# Swapping side chains on a minibinder for YdeE

The target is the predicted transcriptional regulator YdeE from Nitrosomonadaceae, which contains an AraC-type DNA-binding domain.

Target sequence (possibly a single domain): MTPRLLSMNQVVCAGLREDIEMPRDKERIPELWSRLQSKIPEIKNICGPAMGVVSGSAKSGCVNYAPCVQVADTNSLPENLDIITVPAGNYAEFVHEGPVSELFGTCDQIYRSWFPASGLLMGDGPMVEVYPENFRGNEPNPRIRLLVSVKDRP

Starting binder: MTLEEVRETLRKLLEIDKRAVKSLGEAEKELARLEKRLRELKEAGAPEEEIRETQTKVENAEAAVAWDIDARILLAGFIGLYKQMRDEMEAAQ

Predicted complex (target, then binder):
Amino acid sequence: MTPRLLSMNQVVCAGLREDIEMPRDKERIPELWSRLQSKIPEIKNICGPAMGVVSGSAKSGCVNYAPCVQVADTNSLPENLDIITVPAGNYAEFVHEGPVSELFGTCDQIYRSWFPASGLLMGDGPMVEVYPENFRGNEPNPRIRLLVSVKDRP
Amino acid sequence: MTLEEVRETLRKLLEIDKRAVKSLGEAEKELARLEKRLRELKEAGAPEEEIRETQTKVENAEAAVAWDIDARILLAGFIGLYKQMRDEMEAAQ
């Protein structure tokens, strides 16, 4: 599998943001998704997919994780939702279509083989999980996209 | 998906999660080794090309650690989702 290189515009999302220490906080991740799902009916301006956004955290030993959905604007968001921004920039897109259990072997090969040979570095932006429209988990072969912020080596 | 398919997928995800713990530990050890090597080269005044080459290896190792952390996050999400689906389907029987 060869990733596609993208120049992306900023994507604005509504979601829930939390600093996560692995493995201590692993149960927080599905809880955040469940909480987001309960709020989705209240979000009237959804214009794109559900995403999981992984970014750096000021807390030592943590990453910031934000399950979210793309929205057209932030003017009328329900209470207790965070604004989550995927910055404009260059990304490598990895696409998995198949059982979710097979995602990890495929992506591991790309990351351990492709990335070192690519001439690229991880960029300053996030890593983003992009789920297919109306994803519920019960699909046998979902198409899941992984976006990784990248930059050229100096 | 059937209940049996959900159970089998969950079993596979849990087995992958066990291996992910070992993989992250190995990636972190390799990063630490390369960082130490880079410090040693700089302290010894090694040629700039050797320092830059080792810096590149450090950067690649940092990416591997970041991916292993992301994989753990993905696994936690899917394991939680499939546990919930299993429990709901079993309760419906």

Every structure and every change in binding described here is a computed prediction rather than a measurement.

## Trial 1

What happens when two binder leucines, one on each helix, become beta-branched in L13->V/L75->I?

Result: Predicted affinity is about the same, so the starting design remains the current lead. Binder position 13 trades the target's V100 and S101 for F104, while position 75 stays against F104. Both side chains remain hydrophobic, which may be enough for this patch.

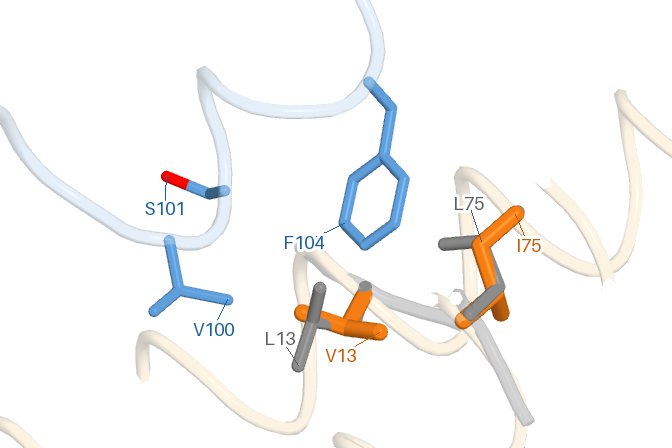
L13->V/L75->I beside target V100, S101 and F104, with old side chains gray, new ones orange and target residues blue. Only one of the repeated predictions is pictured each time, with dashes for its possible hydrogen bonds; the text goes by what most predictions agree on, which may be fewer bonds.

## Trial 2

How does the binder fare with A66->L/A71->F/M85->S, all on helix 2?

Result: There is little change in predicted affinity. Binder L66 keeps the alanine's contact with target M122, and F71 reaches target C107. S85 largely gives up the methionine's packing against the target loop at G137 and N138, so gains and losses may cancel.

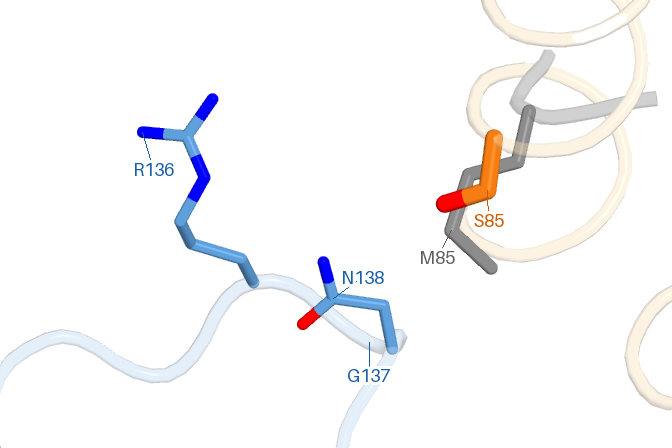
M85->S near target R136, G137 and N138.

## Trial 3

What if that leucine comes with a polar swap on helix 2, in A66->L/I73->N?

Result: Predicted affinity holds level. Binder L66 again meets target M122. Binder I73 lies against target M22, I29, V54 and Y65, whereas asparagine retains only I29 and Y65. A neutral polar group seems tolerable here despite the reduced packing.

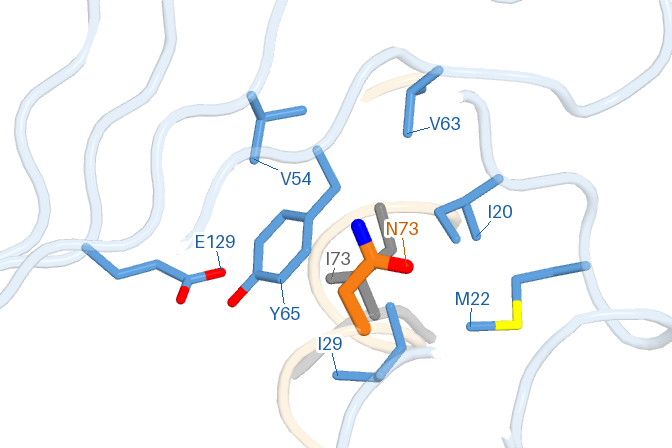
I73->N among target M22, I29, V54 and Y65.

## Trial 4

What comes of adding a charge and removing a ring on helix 2 with I69->E/F78->L?

Result: The variant roughly matches the current lead in predicted affinity. Binder E69 only grazes target V63, the isoleucine's partner. L78 keeps target V100 and F104 but loses Y131, F135 and I144. New packing elsewhere, including binder L74 against target L103, may compensate.

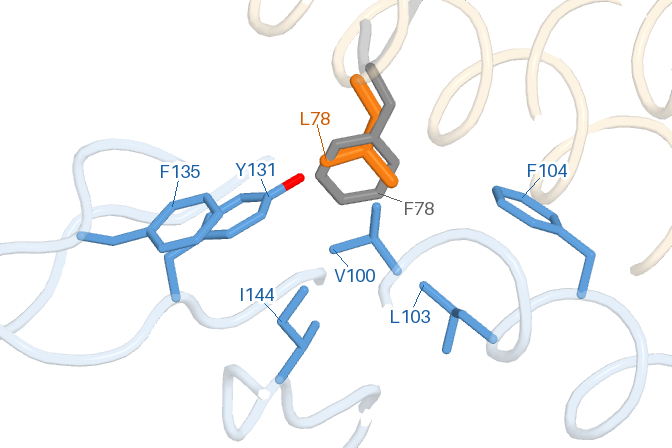
F78->L with target V100, F104, Y131, F135 and I144.

## Trial 5

Suppose helix 2 loses one tryptophan and gains another: what does W67->K/L81->W do?

Result: Predicted affinity is much lower, and the binder cannot be placed reliably. In the current lead, W67 sits against target C107, Y111, M127 and L146, while L81 just brushes the target loop from F135 to G137. Burying lysine's charge in a hydrophobic site is a plausible cause, though the bulk of W81 could contribute.

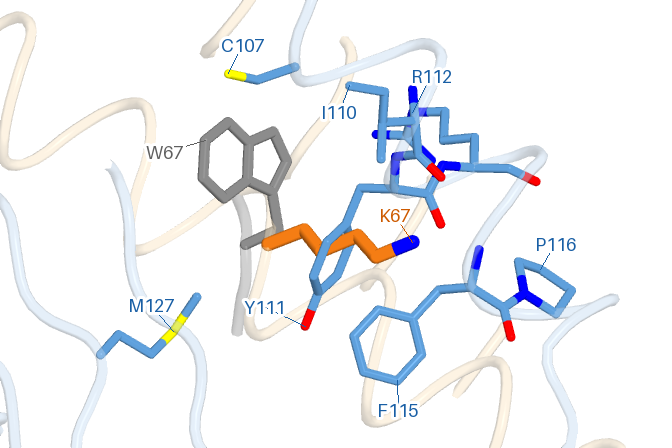
W67->K overlaid on the current lead's pose, near target C107, Y111 and M127.

## Trial 6

How does helix 2 respond to a reversed charge and a more polar side chain, E59->R/L75->H?

Result: Predicted affinity hardly moves. Binder R59 loses the glutamate's salt bridge to target R153 and most of its contact with L121, while H75 rests on target F104 as leucine does. That salt bridge appears dispensable.

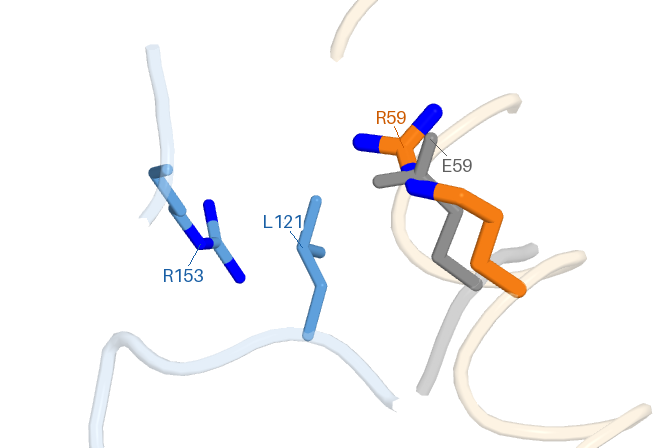
E59->R beside target L121 and R153.

## Trial 7

What follows from redistributing the rings along helix 2 with D68->Y/G77->W/Y82->G?

Result: Predicted affinity is essentially unchanged. Binder Y68 replaces a salt bridge to target R112 with a hydrogen bond to D108 and packing against F104 and Y111. W77 reaches target I29, P30, W33, Y131 and F135. G82, however, loses the tyrosine's contact with target V100 and its hydrogen bond to the G137 backbone, perhaps offsetting those additions.

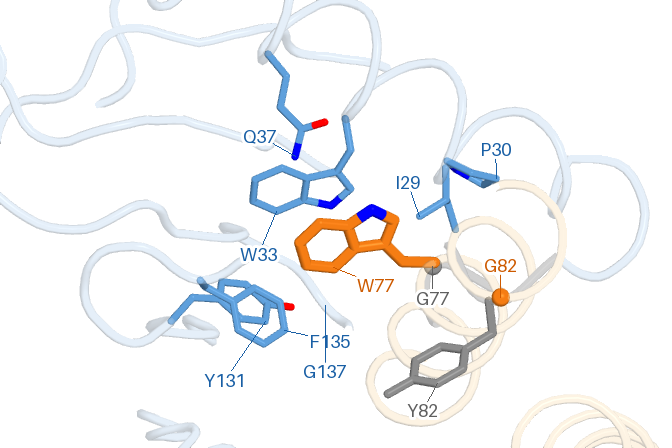
G77->W/Y82->G with target I29, P30, W33, Y131, F135 and G137.

## Trial 8

Does it matter if one helix 2 hydrophobe shrinks while another grows, as in I69->V/L74->F?

Result: No real shift appears in predicted affinity. Binder V69 still touches target V63. F74 keeps target E129 and exchanges F104 for L103, C107 and L146. There seems to be room for a ring, but no net benefit in this pairing.

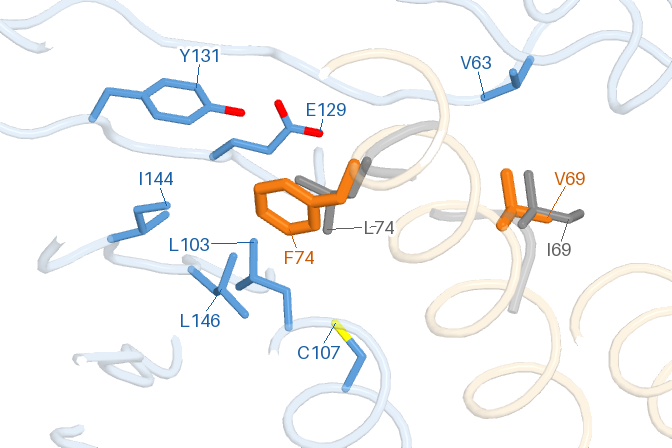
I69->V/L74->F near target V63, L103, C107, E129 and L146.

## Trial 9

Where does the helix 2 combination A66->I/A71->Y/F78->L leave the binder?

Result: It stays near the current lead in predicted affinity. Binder Y71 settles against target F104 and C107, while I66 makes only glancing contact with target M122. L78 loses target Y131 and I144 but keeps V100, F104 and F135, again suggesting that a smaller hydrophobe can serve.

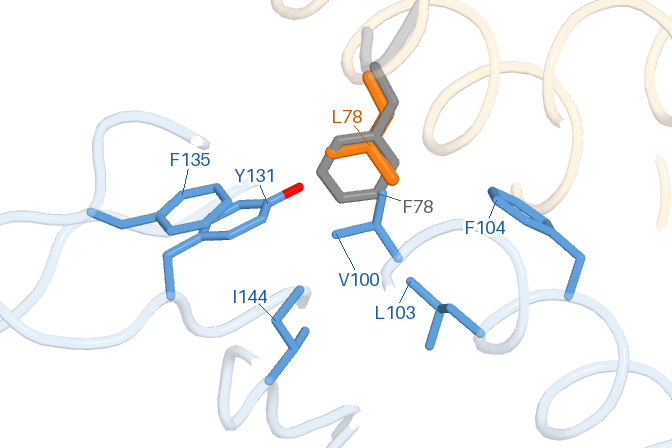
F78->L among target V100, F104, Y131, F135 and I144.

## Trial 10

What about M1->R/T56->I/D70->L, which alters the binder's N-terminus and two helix 2 positions?

Result: Predicted affinity is higher, and this variant becomes the current lead, carrying all three swaps forward. Binder R1 keeps the contact with target N138 and adds a hydrogen bond to its backbone. I56, like threonine, scarcely meets target R153. L70 loses target V54 but stays against M127, removing a charge from nonpolar surroundings. That removal or the new hydrogen bond could explain the gain, but neither is tested alone.

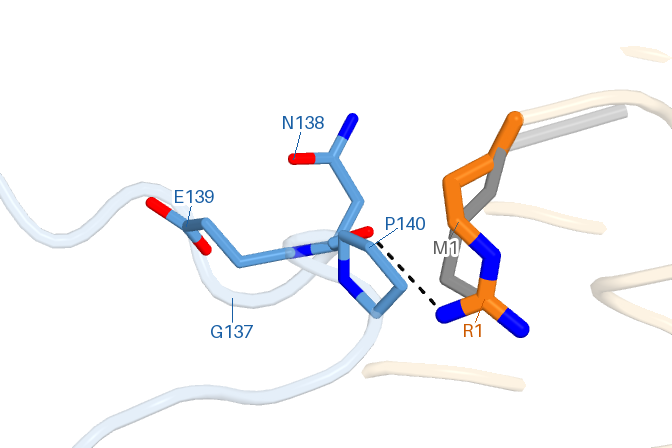
M1->R beside target G137, N138, E139 and P140.

## Trial 11

How do the helix 2 swaps L75->Y/L81->I compare with the current lead?

Result: Predicted affinity is similar. Binder L75 only skims target F104, whereas tyrosine lies against S101, L103 and F104 and hydrogen-bonds to the backbones of S101 and F104. I81 preserves the contact with target G137. The contacts do not explain why the extra bonding brings no gain.

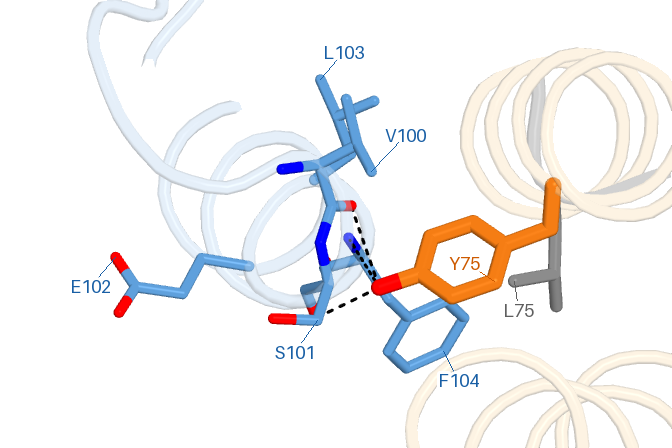
L75->Y next to target S101, L103 and F104.

## Trial 12

What is the effect of a smaller hydrophobe and an amide on helix 2, W67->L/L81->Q?

Result: The pair leaves predicted affinity about where it is. Binder L67 covers less of the tryptophan's site but touches target I110, Y111, F115, M122 and M127. Q81 adds hydrogen bonds to the target backbone at R136 and G137. The large ring at binder position 67 therefore seems unnecessary.

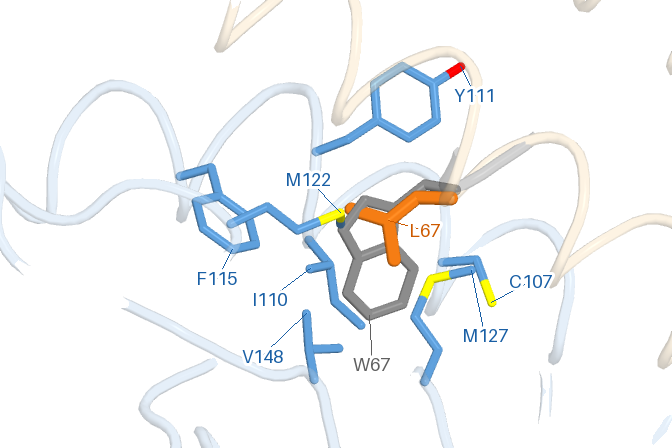
W67->L among target I110, Y111, F115, M122 and M127.

## Trial 13

What happens with L13->N/L24->N/I73->K, which puts two amides on helix 1 and a charge on helix 2?

Result: Predicted affinity is far lower, with no trustworthy model of the complex. In the current lead, L13 touches target V100 and S101, L24 grazes M22 and P23, and I73 nestles among I20, M22, I29, V54 and Y65. Since asparagine is tolerated at binder position 73, lysine's charge or length may be the trouble. Losing the leucines could also destabilize the binder's fold.

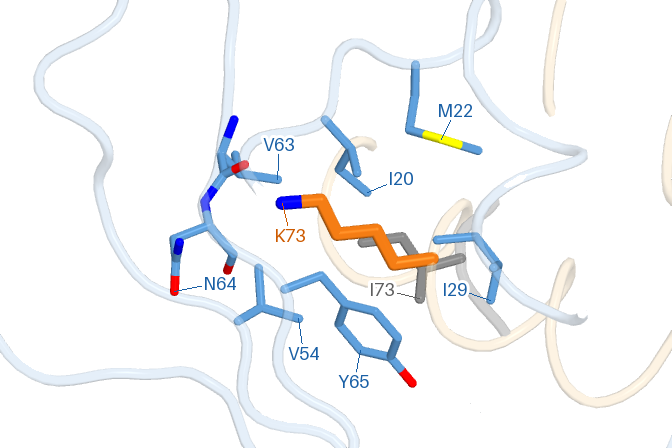
I73->K superimposed on the current lead's pose, with target I20, M22, I29, V54 and Y65.

## Trial 14

How does the binder take D17->G/F78->R, removing a charge from helix 1 and adding one to helix 2?

Result: The variant has much lower predicted affinity, and no dependable bound arrangement emerges. The swaps remove binder D17, which pairs with target K26, and F78, which sits among target V100, L103, Y131, F135 and I144. Arginine probably suits that nonpolar pocket far less than leucine does, and glycine may also loosen helix 1.

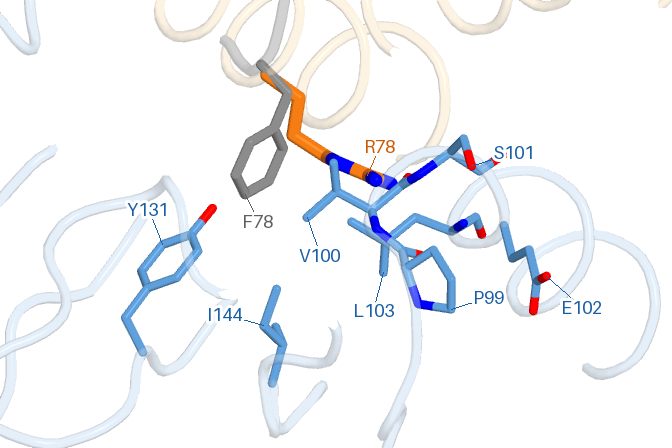
F78->R laid onto the current lead's pose, near target V100, L103, Y131 and I144.

## Trial 15

What do three cyclic side chains do on helix 2, in E59->W/L74->P/F78->Y?

Result: Predicted affinity is lower. Binder W59 gives up the salt bridge to target R153 and lies along L121, R153 and P154. Y78 keeps the phenylalanine's partners, and P74 touches target L103 as well as E129. The contacts offer no clear cause, but proline's tendency to disrupt a helix makes it a likely suspect.

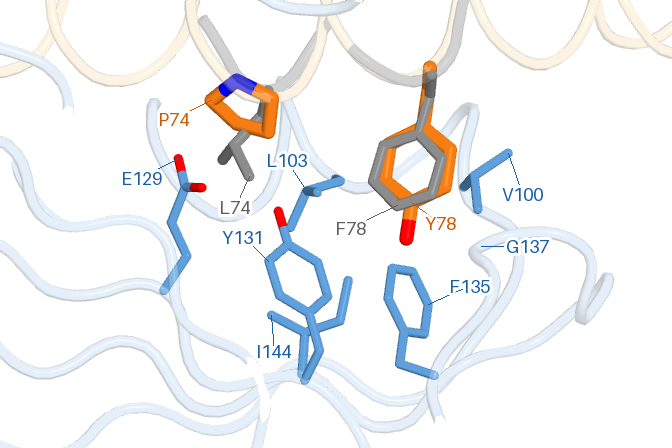
L74->P/F78->Y with target V100, L103, E129, Y131 and F135.

## Trial 16

What if helix 2 has one side chain shortened and another removed, through E59->D/W67->G?

Result: Predicted affinity comes out higher, and both swaps join the current lead. Binder D59 keeps target L121 and the salt bridge to R153, while G67 abandons nearly all the tryptophan's packing. Elsewhere, binder A63 gains target Y111 and F115, and binder S23 hydrogen-bonds to target R112. Removing the ring may let the helices seat more comfortably, though neither swap is isolated.

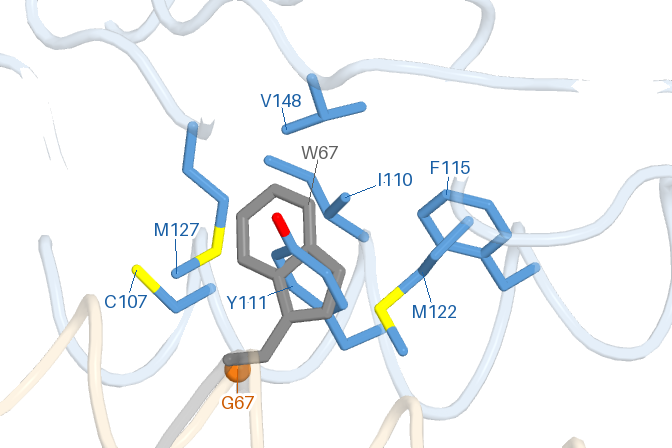
W67->G facing target C107, I110, Y111, F115 and M127.

## Trial 17

How do two acidic replacements on helix 2, E62->D/A76->E, play out?

Result: Predicted affinity stays steady. Binder D62 makes fuller contact with target M122, and E76 reaches target K26 while keeping I29. Binder D17 loses its salt bridge to that lysine, so one interaction may simply replace another.

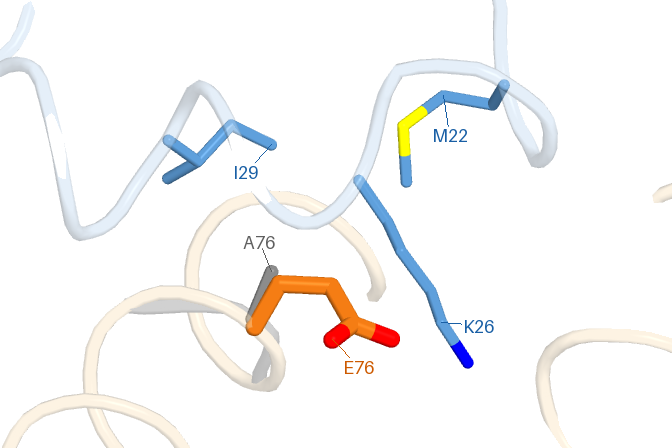
A76->E near target M22, K26 and I29.

## Trial 18

What does I16->T/D17->E/R72->K bring, with two swaps on helix 1 and one on helix 2?

Result: Little separates it from the current lead in predicted affinity. Binder T16 keeps target F104 and hydrogen-bonds to the S101 backbone. E17 preserves the salt bridge to target K26, and K72 retains target M22 but loses P23. Conserved charges and largely conserved partners probably account for the tie.

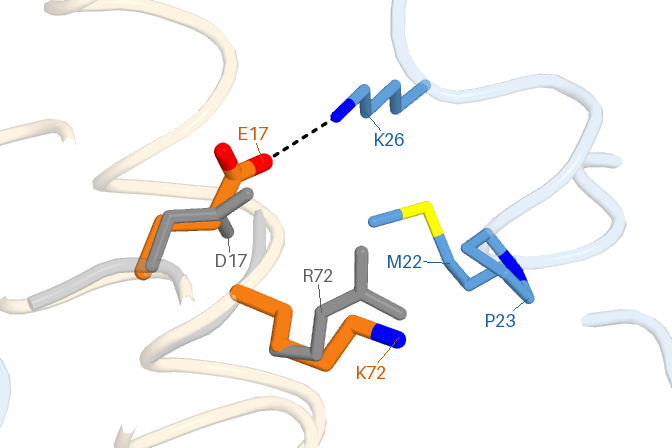
D17->E/R72->K beside target M22, P23 and K26.

## What this target wants from a binder

The best design overall comes from trial 16 and carries M1->R/T56->I/E59->D/W67->G/D70->L. Its predicted affinity is much higher than the starting design's, and its interface is modelled with confidence.

Final binder: RTLEEVRETLRKLLEIDKRAVKSLGEAEKELARLEKRLRELKEAGAPEEEIRETQIKVDNAEAAVAGDILARILLAGFIGLYKQMRDEMEAAQ

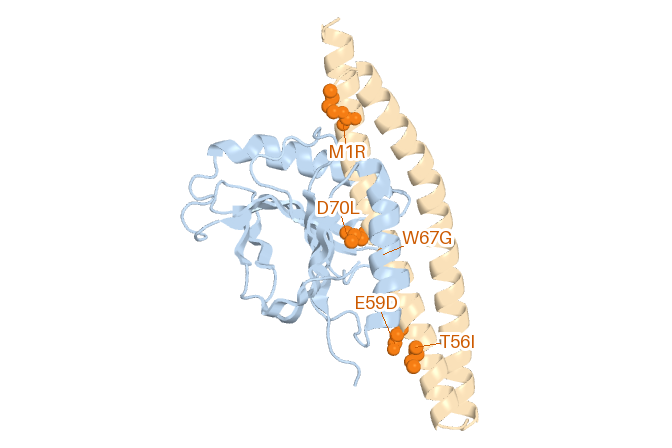
The whole final complex, with the target pale blue, the binder pale orange and side chains that differ from the start as orange spheres.

The predictions favor a largely nonpolar face on binder helix 2. F78 fills the pocket around target V100, L103 and Y131, I73 covers target I29, V54 and Y65, and L70 meets target C107 and M127. Leucine is tolerated at binder position 78 and asparagine at 73. Opposite target Y111, F115 and M122, the favored design uses small residues, A63, A66 and G67. Extra bulk and extra contacts do not reliably raise predicted affinity.

Polar partners surround this face. Binder D17, D59 and D68 pair with target K26, R153 and R112 respectively, although each bridge is lost in some variant with little predicted cost. Binder R1 hydrogen-bonds to the backbone of target N138, while L13 and I16 on helix 1 add packing around target S101.

The predictions argue against positive charges at binder positions 67, 73 and 78, and against proline within helix 2. Each warning is inferred from combined swaps, but together they favor an unbroken helix that presents uncharged side chains to the target's hydrophobic pockets.